# Mutating a minibinder against a long-chain-fatty-acid–CoA ligase

The target is a long-chain-fatty-acid–CoA ligase from Bacillota, possibly just one domain of it.

Target sequence: MIVVDEHGNRCADEQAGEILIHGPILMDGYDGLRDADPFVSMDGKRYFRSADIGKIDANGNLVVLYRRDHLLKINGYFVDPHEIEDAVLSLPDIKEAIALQDEEGRLCLIVSVKQHKRQEDIKKEITGPLETLDRWYRPKRILLIHEFPKNEMKKTDRNALKRLINSRPNGLLAEWSL

Starting binder: MSKEVLIEVLKILLDVVKNKNVDLYIIRRWISRPLRKYYFKEGPEPYKKIKSKVEELRDTKDKDEFIKILEEIIKILQ

This is the structural model for those sequences.
């Protein structure tokens, strides 16, 4: 295992970076195997990309550092909300998708659509992709809104979304559960 | 992700479980995305063959049982 910075250079001990895991196997024995997700080649070795941030401590132990500002904790599991969001963003009708927890700790998925559609049609479209996720990744609440609130920097206002999922302000078109 | 690539990933992570001090929930996290990419590429029927074992893997807290289940998944895929 090694840790690399954003430029692909090895990190020093205690320096945070992406965790790469050395795989001893070349699939076909080809020299010059192309880098492919989930692998990268570096210094003639093939590494599995963990997509996690970590460091090697002074004792040589791997310390996994979560991207804590992004991770949700569901029943003792860490859930990356991007995996949920990406499952539905692959659909052509979905404009925006954000996964959050409500105040009761329930996993919520908020979506908006590019074009106005019947709520039942949207429900049918996203159910399939969401059911491919592990049970801990499946949203308990799905909220359809007209438009995601934006902050002063024109980015999604996550605090406004959190208020929406806990208080049902104007802009909620539908809510259902899986 | 093809079946062959998934097997390679699972073998790498099996070696980590056997030989490194990494928490099982971290290993599960590293497995989750490859499994989802396998499902999207190969479809539900090939995935169904391993689905029950994948669910057992996510519920297991014992390291020796985790190793056994992961080895079974690899065997089914081969």
């Amino acid at each position: 295992m090694i840790v690399v910075d954003e430029h692909g250079n090895r990190c020093a001990d205690e320096q945070a970076g992406e965790i790469l895991i050395h795989g001893p196997i070349l699939m076909d024995g080809y020299d010059g195997l192309r880098d492919a997700d989930p692998f990268v080649s570096m210094d003639g070795k093939r590494y599995f990309r963990s997509a996690d941030i970590g460091k090697i401590d002074a004792n040589g132990n791997l310390v996994v550092l979560y991207r804590r500002d992004h991770l949700l904790k569901i029943n003792g599991y860490f859930v990356d909300p991007h995996e949920i969001e990406d499952a539905v963003l692959s659909l052509p009708d979905i404009k925006e998708a954000i996964a959050l927890q409500d105040e009761e700790g329930r996993l919520c998925l908020i979506v908006s659509v590019k074009q106005h559609k019947r709520q039942e049609d949207i429900k049918k479209e996203i159910t399939g992709p969401l059911e491919t996720l592990d049970r801990w990744y499946r949203p308990k609440r799905i909220l359809l809104i007209h438009e995601f609130p934006k902050n002063e920097m024109k980015k999604t206002d996550r605090n406004a979304l959190k208020r929406l999922i806990n208080s049902r302000p104007n802009g909620l078109l539908a809510e259902w559960s899986l | 992700m093809s079946k062959e690539v998934l097997i390679e990933v699972l073998k790498i992570l099996l070696d980590v479980v056997k030989n490194k001090n990494v928490d099982l929930y971290i290993i599960r996290r590293w497995i989750s995305r490859p499994l989802r990419k396998y499902y999207f590429k190969e479809g539900p029927e090939p995935y169904k063959k391993i689905k029950s074992k994948v669910e057992e893997l996510r519920d297991t807290k014992d390291k020796d049982e985790f190793i056994k289940i992961l080895e079974e998944i690899i065997k089914i895929l081969q």

All structures and binding outcomes here are computed, not measured.

## Along the binder's second helix

Trial 1. True or false: compared with the parent (the best binder so far), the mutation Trp30→Leu changes predicted binding very little.

Result: False; predicted binding deteriorates sharply. The binder's Trp30 rests against target Ile19, Ile21 and Ser50 and hydrogen-bonds to Asp52. Leucine is smaller and has no side-chain donor, so it probably fills neither role, though the mutant cannot be placed reliably on the target. The parent stays.

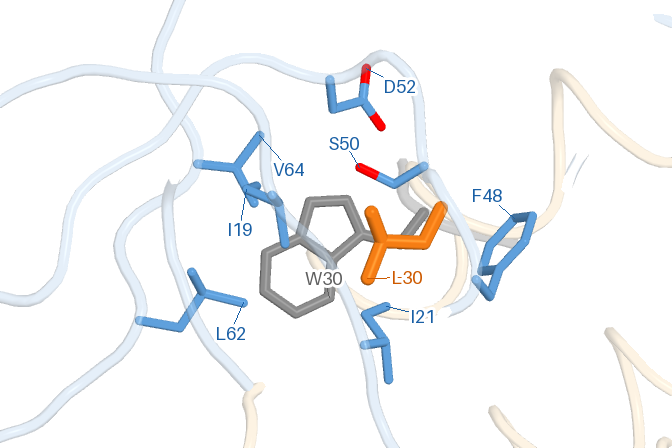
Trp30→Leu near target Ile19, Ile21, Phe48 and Asp52, with the old side chain gray, the new one orange and target residues blue. Only one of the repeated predictions is pictured each time, with dashes for its possible hydrogen bonds; the discussion ignores those that don't recur across predictions.

Trial 2. How does Ile26→Gly + Tyr39→Leu affect the binder's recognition of the target?

Result: Predicted recognition suffers. In the parent, Ile26 lies against target Val64 and Tyr66, and Tyr39 against target Thr132. The mutant's position is uncertain. Both mutations remove packing surface, and glycine can loosen a helix, but their effects cannot be separated. Neither is kept.

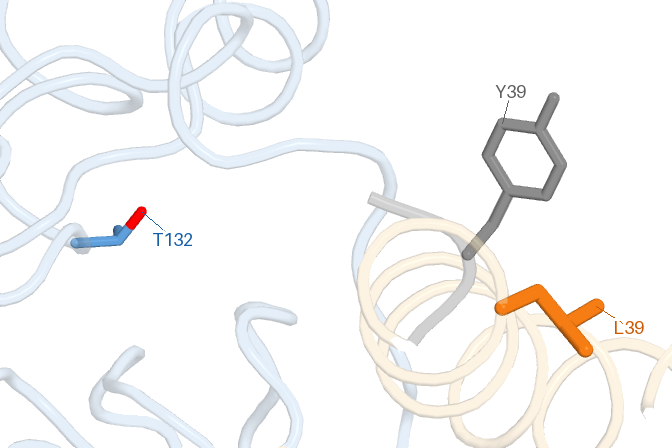
Tyr39→Leu beside target Thr132.

## Where the second and third helices face the target

Trial 3. Does Ser32→Gln + Tyr47→Phe + Arg58→Tyr give better predicted affinity than the parent has?

Result: Yes, much better. Ser32 and Tyr47 had no consistent partners. Now Gln32 reaches target Leu133, Asp134 and Tyr137, hydrogen-bonding to the Asp134 backbone, while Phe47 meets target Glu131 and Thr132. Tyr58 gives up arginine's salt bridge to target Asp134, but lies along Thr132 to Asp134 and hydrogen-bonds to the Thr132 backbone. The binder's Arg28 picks up a salt bridge to Asp134.

Broader coverage of this stretch plausibly explains the gain, although this trial cannot divide the credit. The triple mutant becomes the parent.

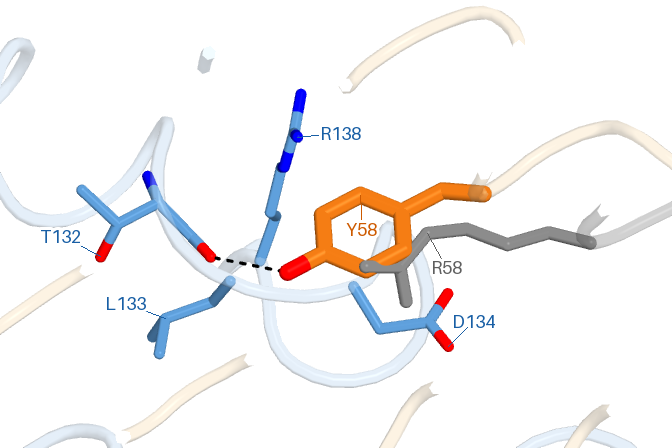
Arg58→Tyr with target Thr132, Leu133, Asp134 and Arg138.

Trial 4. True or false: Gln32→Tyr + Pro34→Val + Leu35→Gln makes little difference to modelled binding.

Result: False; modelled binding weakens. Tyr32 still touches target Leu133 and Asp134, but lacks glutamine's backbone hydrogen bond and Tyr137 contact. Val34 meets target Phe48 as proline did. Gln35 hydrogen-bonds to the backbone of target Thr132, which leucine only grazed, while the binder's Tyr58 loses its hold on that residue. The losses seem to outweigh the new contacts, and the parent stands.

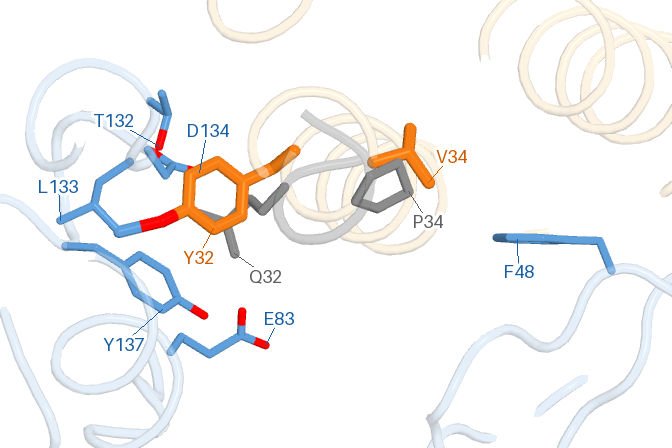
Gln32→Tyr and Pro34→Val with target Phe48, Leu133, Asp134 and Tyr137.

Trial 5. What does Leu35→Asn + Glu55→Asn do to recognition of the target?

Result: Recognition is predicted to suffer. Asn35, like leucine, hardly reaches target Thr132. At binder position 55, a salt bridge to target Arg138 becomes a hydrogen bond, and the binder's Phe47 loses contact with target Glu131. Asparagine is more polar than leucine and less suited to a helix, so it may unsettle the binder's fold at 35, but either mutation could be responsible. The pair is dropped.

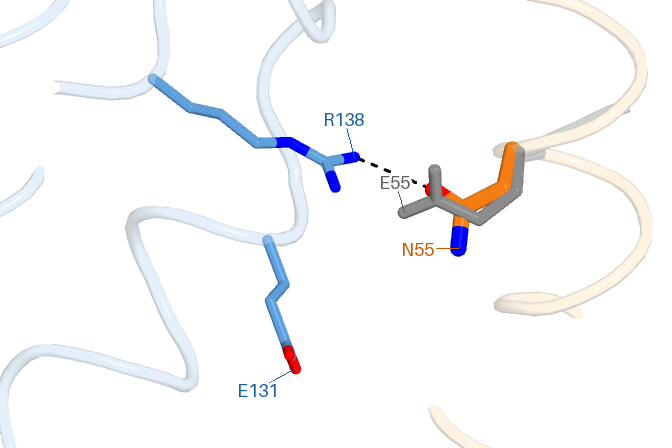
Glu55→Asn near target Glu131 and Arg138.

## Across the three helices

Trial 6. Is Val9→Thr + Gln32→Lys expected to raise affinity above the parent's?

Result: No, predicted affinity is far poorer. Val9, on the first helix, contacts target Phe39 and Phe48; the more polar threonine keeps only Phe48. Lys32 forms salt bridges to target Glu83 and Asp134, but abandons glutamine's backbone hydrogen bond and its packing against Leu133 and Tyr137. The binder's Arg28 also loses its bridge to Asp134. New charge pairs apparently cannot make up for the lost fit, so the parent is unchanged.

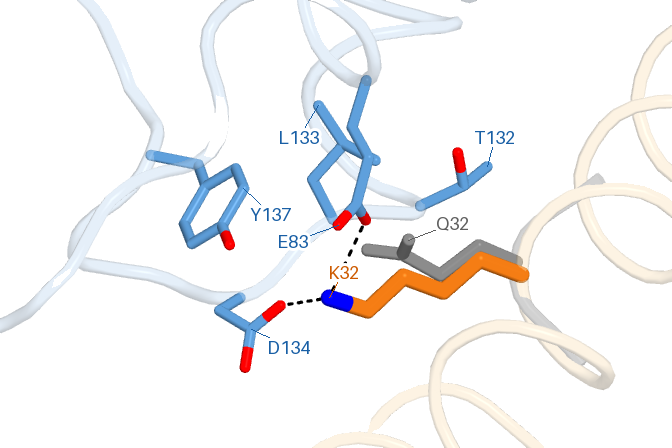
Gln32→Lys among target Glu83, Leu133, Asp134 and Tyr137.

Trial 7. True or false: predicted binding stays much the same with Val22→Ile + Tyr58→Ser.

Result: False; predicted binding declines. Ile22, in a binder loop, makes firmer contact with target Met1 than valine did. Ser58 hydrogen-bonds to target Asp134, but loses tyrosine's packing along Thr132 to Asp134 and its backbone hydrogen bond. Removing the ring is the likelier cause, though it is not tested alone here. Both mutations are set aside.

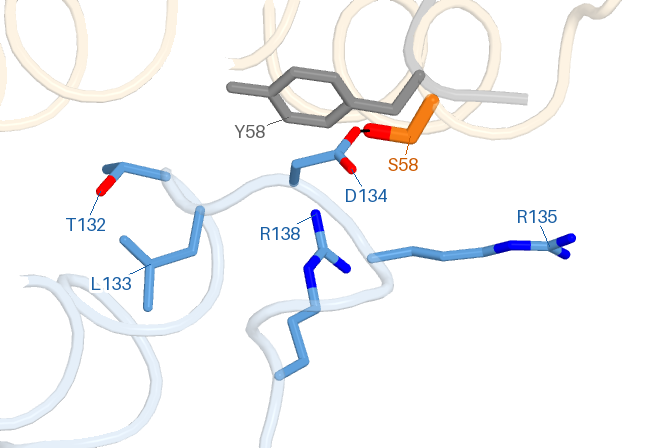
Tyr58→Ser alongside target Thr132, Leu133 and Asp134.

Trial 8. How well does a binder with Val5→Ala + Glu55→Asn recognise the target?

Result: Predicted recognition improves. Val5 lay against target Pro38 and Phe39, whereas alanine just brushes Phe39. Nearby, the binder's Glu8 gains packing against target Arg46, and its Ile12 loses Phe39. Asn55 again swaps the salt bridge to target Arg138 for a hydrogen bond.

These contacts do not readily explain the gain. Since Asn55 also appears in trial 5, Leu35→Asn becomes the stronger suspect for that decline. Ala5 and Asn55 both pass into the new parent.

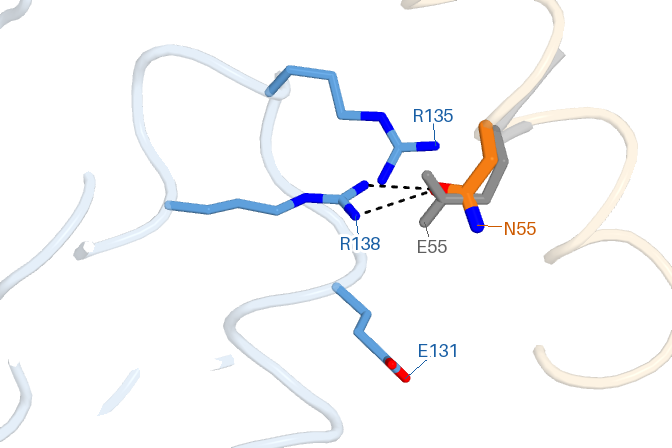
Glu55→Asn with target Glu131, Arg135 and Arg138.

## The third helix and target residues 131 to 138

Trial 9. Does Phe47→Tyr improve on the parent's computed affinity?

Result: No, computed affinity is about equal. Restoring tyrosine preserves the contact with target Thr132 and loses the one with Glu131. Either ring seems to serve, which suggests that Tyr47→Phe contributed little in trial 3. Phe47 stays.

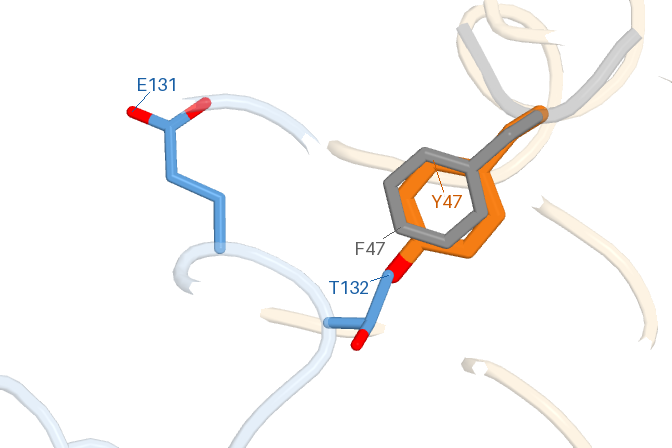
Phe47→Tyr next to target Glu131 and Thr132.

Trial 10. True or false: Phe47→Asn has little effect on predicted binding.

Result: False; predicted binding falls steeply. Phenylalanine touches target Glu131 and Thr132, but asparagine finds no lasting partner, and the binder's Tyr58 stops packing against Thr132. As tyrosine is tolerated, the position probably needs a large ring, perhaps to support the binder's own helices as well as to touch the target. The mutation is discarded.

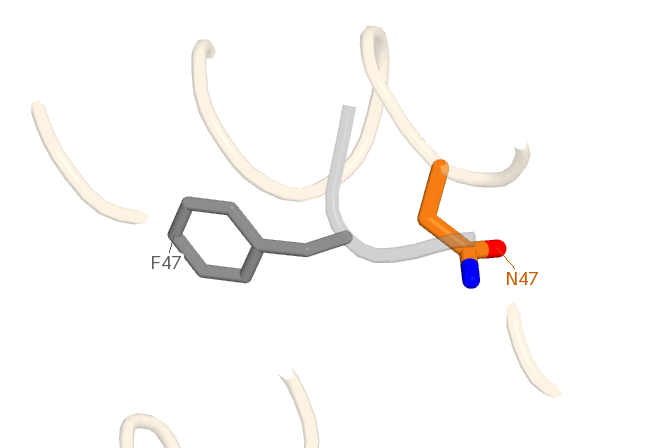
Phe47→Asn, with the old binder laid onto the new pose and no target residue near enough to draw.

Trial 11. What effect does Tyr58→Arg have on recognition?

Result: Predicted recognition suffers badly. Arginine lies along target Thr132 to Asp134 as tyrosine does, and even adds backbone hydrogen bonds to Glu131 and Leu133. However, it brings a positive charge close to target Arg138, and repulsion may outweigh those bonds. This single reversal suggests that Tyr58 accounts for a good part of the gain in trial 3. With the serine result, it points to a bulky, uncharged side chain here. Tyr58 is retained.

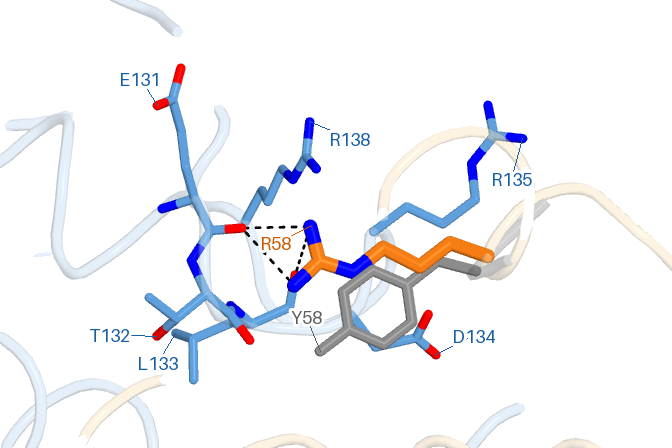
Tyr58→Arg with target residues Glu131 to Arg135, and Arg138.

Trial 12. Does Pro46→Ala lead to better modelled affinity than the parent's?

Result: Yes, modelled affinity is better. Neither residue makes consistent contact with the target, but the binder's Lys51 now settles against target Glu131. Proline lacks a backbone NH and constrains a helix, so alanine may help indirectly by letting the third helix sit more favorably. Ala46 is carried forward.

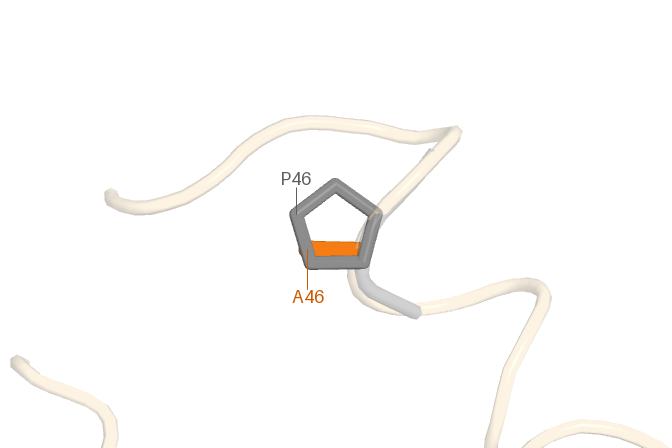
Pro46→Ala, with no target residue close enough to be shown.

## Charged side chains around the interface

Trial 13. True or false: Val9→Ala + Arg29→Phe leaves predicted binding nearly unchanged.

Result: False; predicted binding worsens. Ala9 keeps target Phe48 but, like threonine earlier, loses Phe39. Arg29 formed a salt bridge to target Asp52 and rested on Tyr66. Phenylalanine instead meets target Tyr137 and the acidic Asp52 and Glu83, whose charges it cannot balance. The binder's Trp30 also loses target Phe48 and Leu62. Either mutation could contribute, and neither is adopted.

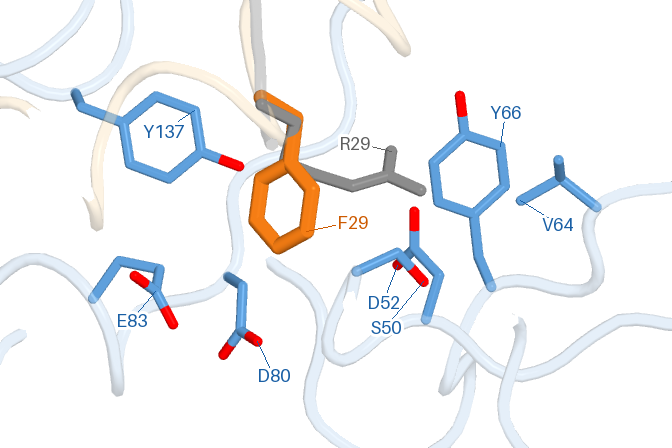
Arg29→Phe among target Asp52, Tyr66, Glu83 and Tyr137.

Trial 14. How does recognition respond to Asp59→Gln?

Result: Predicted recognition looks essentially the same. Aspartate forms a salt bridge with target Arg135, which glutamine scarcely touches. The bridge may be exposed to water, where charge pairs often add little. The parent keeps Asp59.

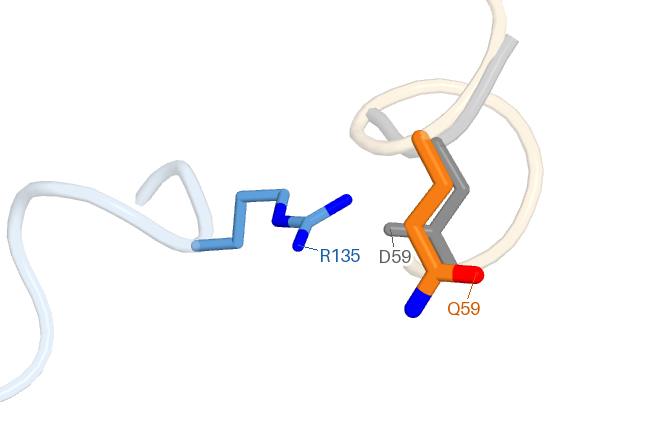
Asp59→Gln beside target Arg135.

Trial 15. Does Asp15→Glu give higher predicted affinity than the parent has?

Result: No, predicted affinity is about the same. Neither acid engages the target consistently, and the charge is preserved. The binder's Trp30 loses contact with target Phe48 at no evident cost. Asp15 remains.

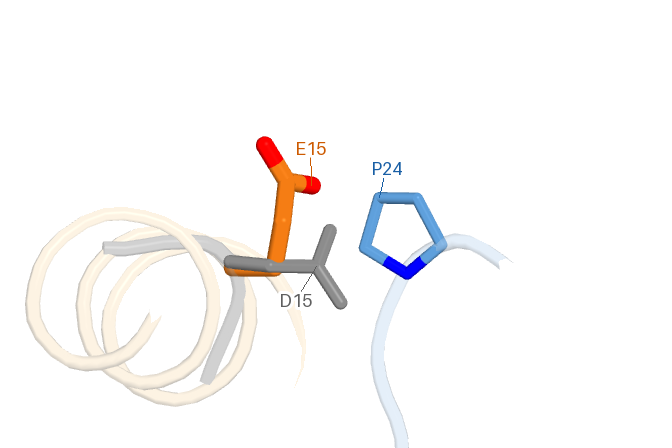
Asp15→Glu near target Pro24.

## What this target wants from a binder

The best design comes from trial 12 and carries Val5→Ala + Ser32→Gln + Pro46→Ala + Tyr47→Phe + Glu55→Asn + Arg58→Tyr. Its interface is modelled with confidence, and it is predicted to bind far better than the starting binder.

Final binder: MSKEALIEVLKILLDVVKNKNVDLYIIRRWIQRPLRKYYFKEGPEAFKKIKSKVNELYDTKDKDEFIKILEEIIKILQ

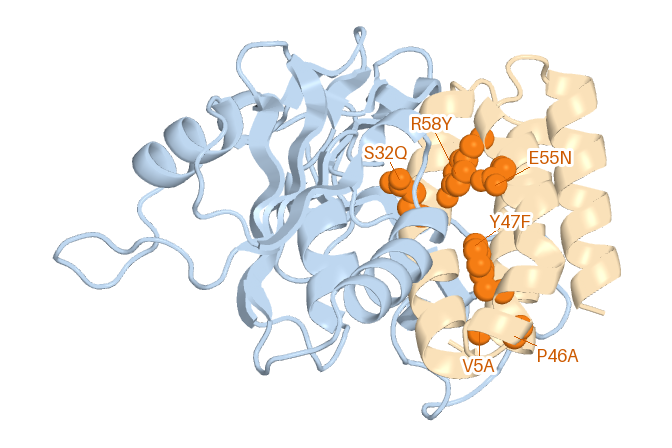
The final complex, with the target pale blue, the binder pale orange and side chains that differ from the start as orange spheres.

The predictions favor a binder that covers two regions. On the hydrophobic patch around target Ile19, Ile21 and Phe48, they favor tryptophan at binder position 30, offering both bulk and a hydrogen bond to target Asp52. Val9, Ile26 and the salt-bridging Arg29 appear to support it, though each was changed only alongside another mutation.

Along target Glu131 to Arg138, they favor an aromatic ring at binder position 47, tyrosine at 58 and, less certainly, glutamine at 32 to bond with the target backbone. Alanine is preferred to proline at 46, and Ala5 and Asn55 are favored as a pair. Positions 15 and 59 tolerate the substitutions tried.

The predictions argue against shrinking the large side chains at 30, 47 and 58, placing positive charge beside target Arg138, or trading close packing for extra salt bridges.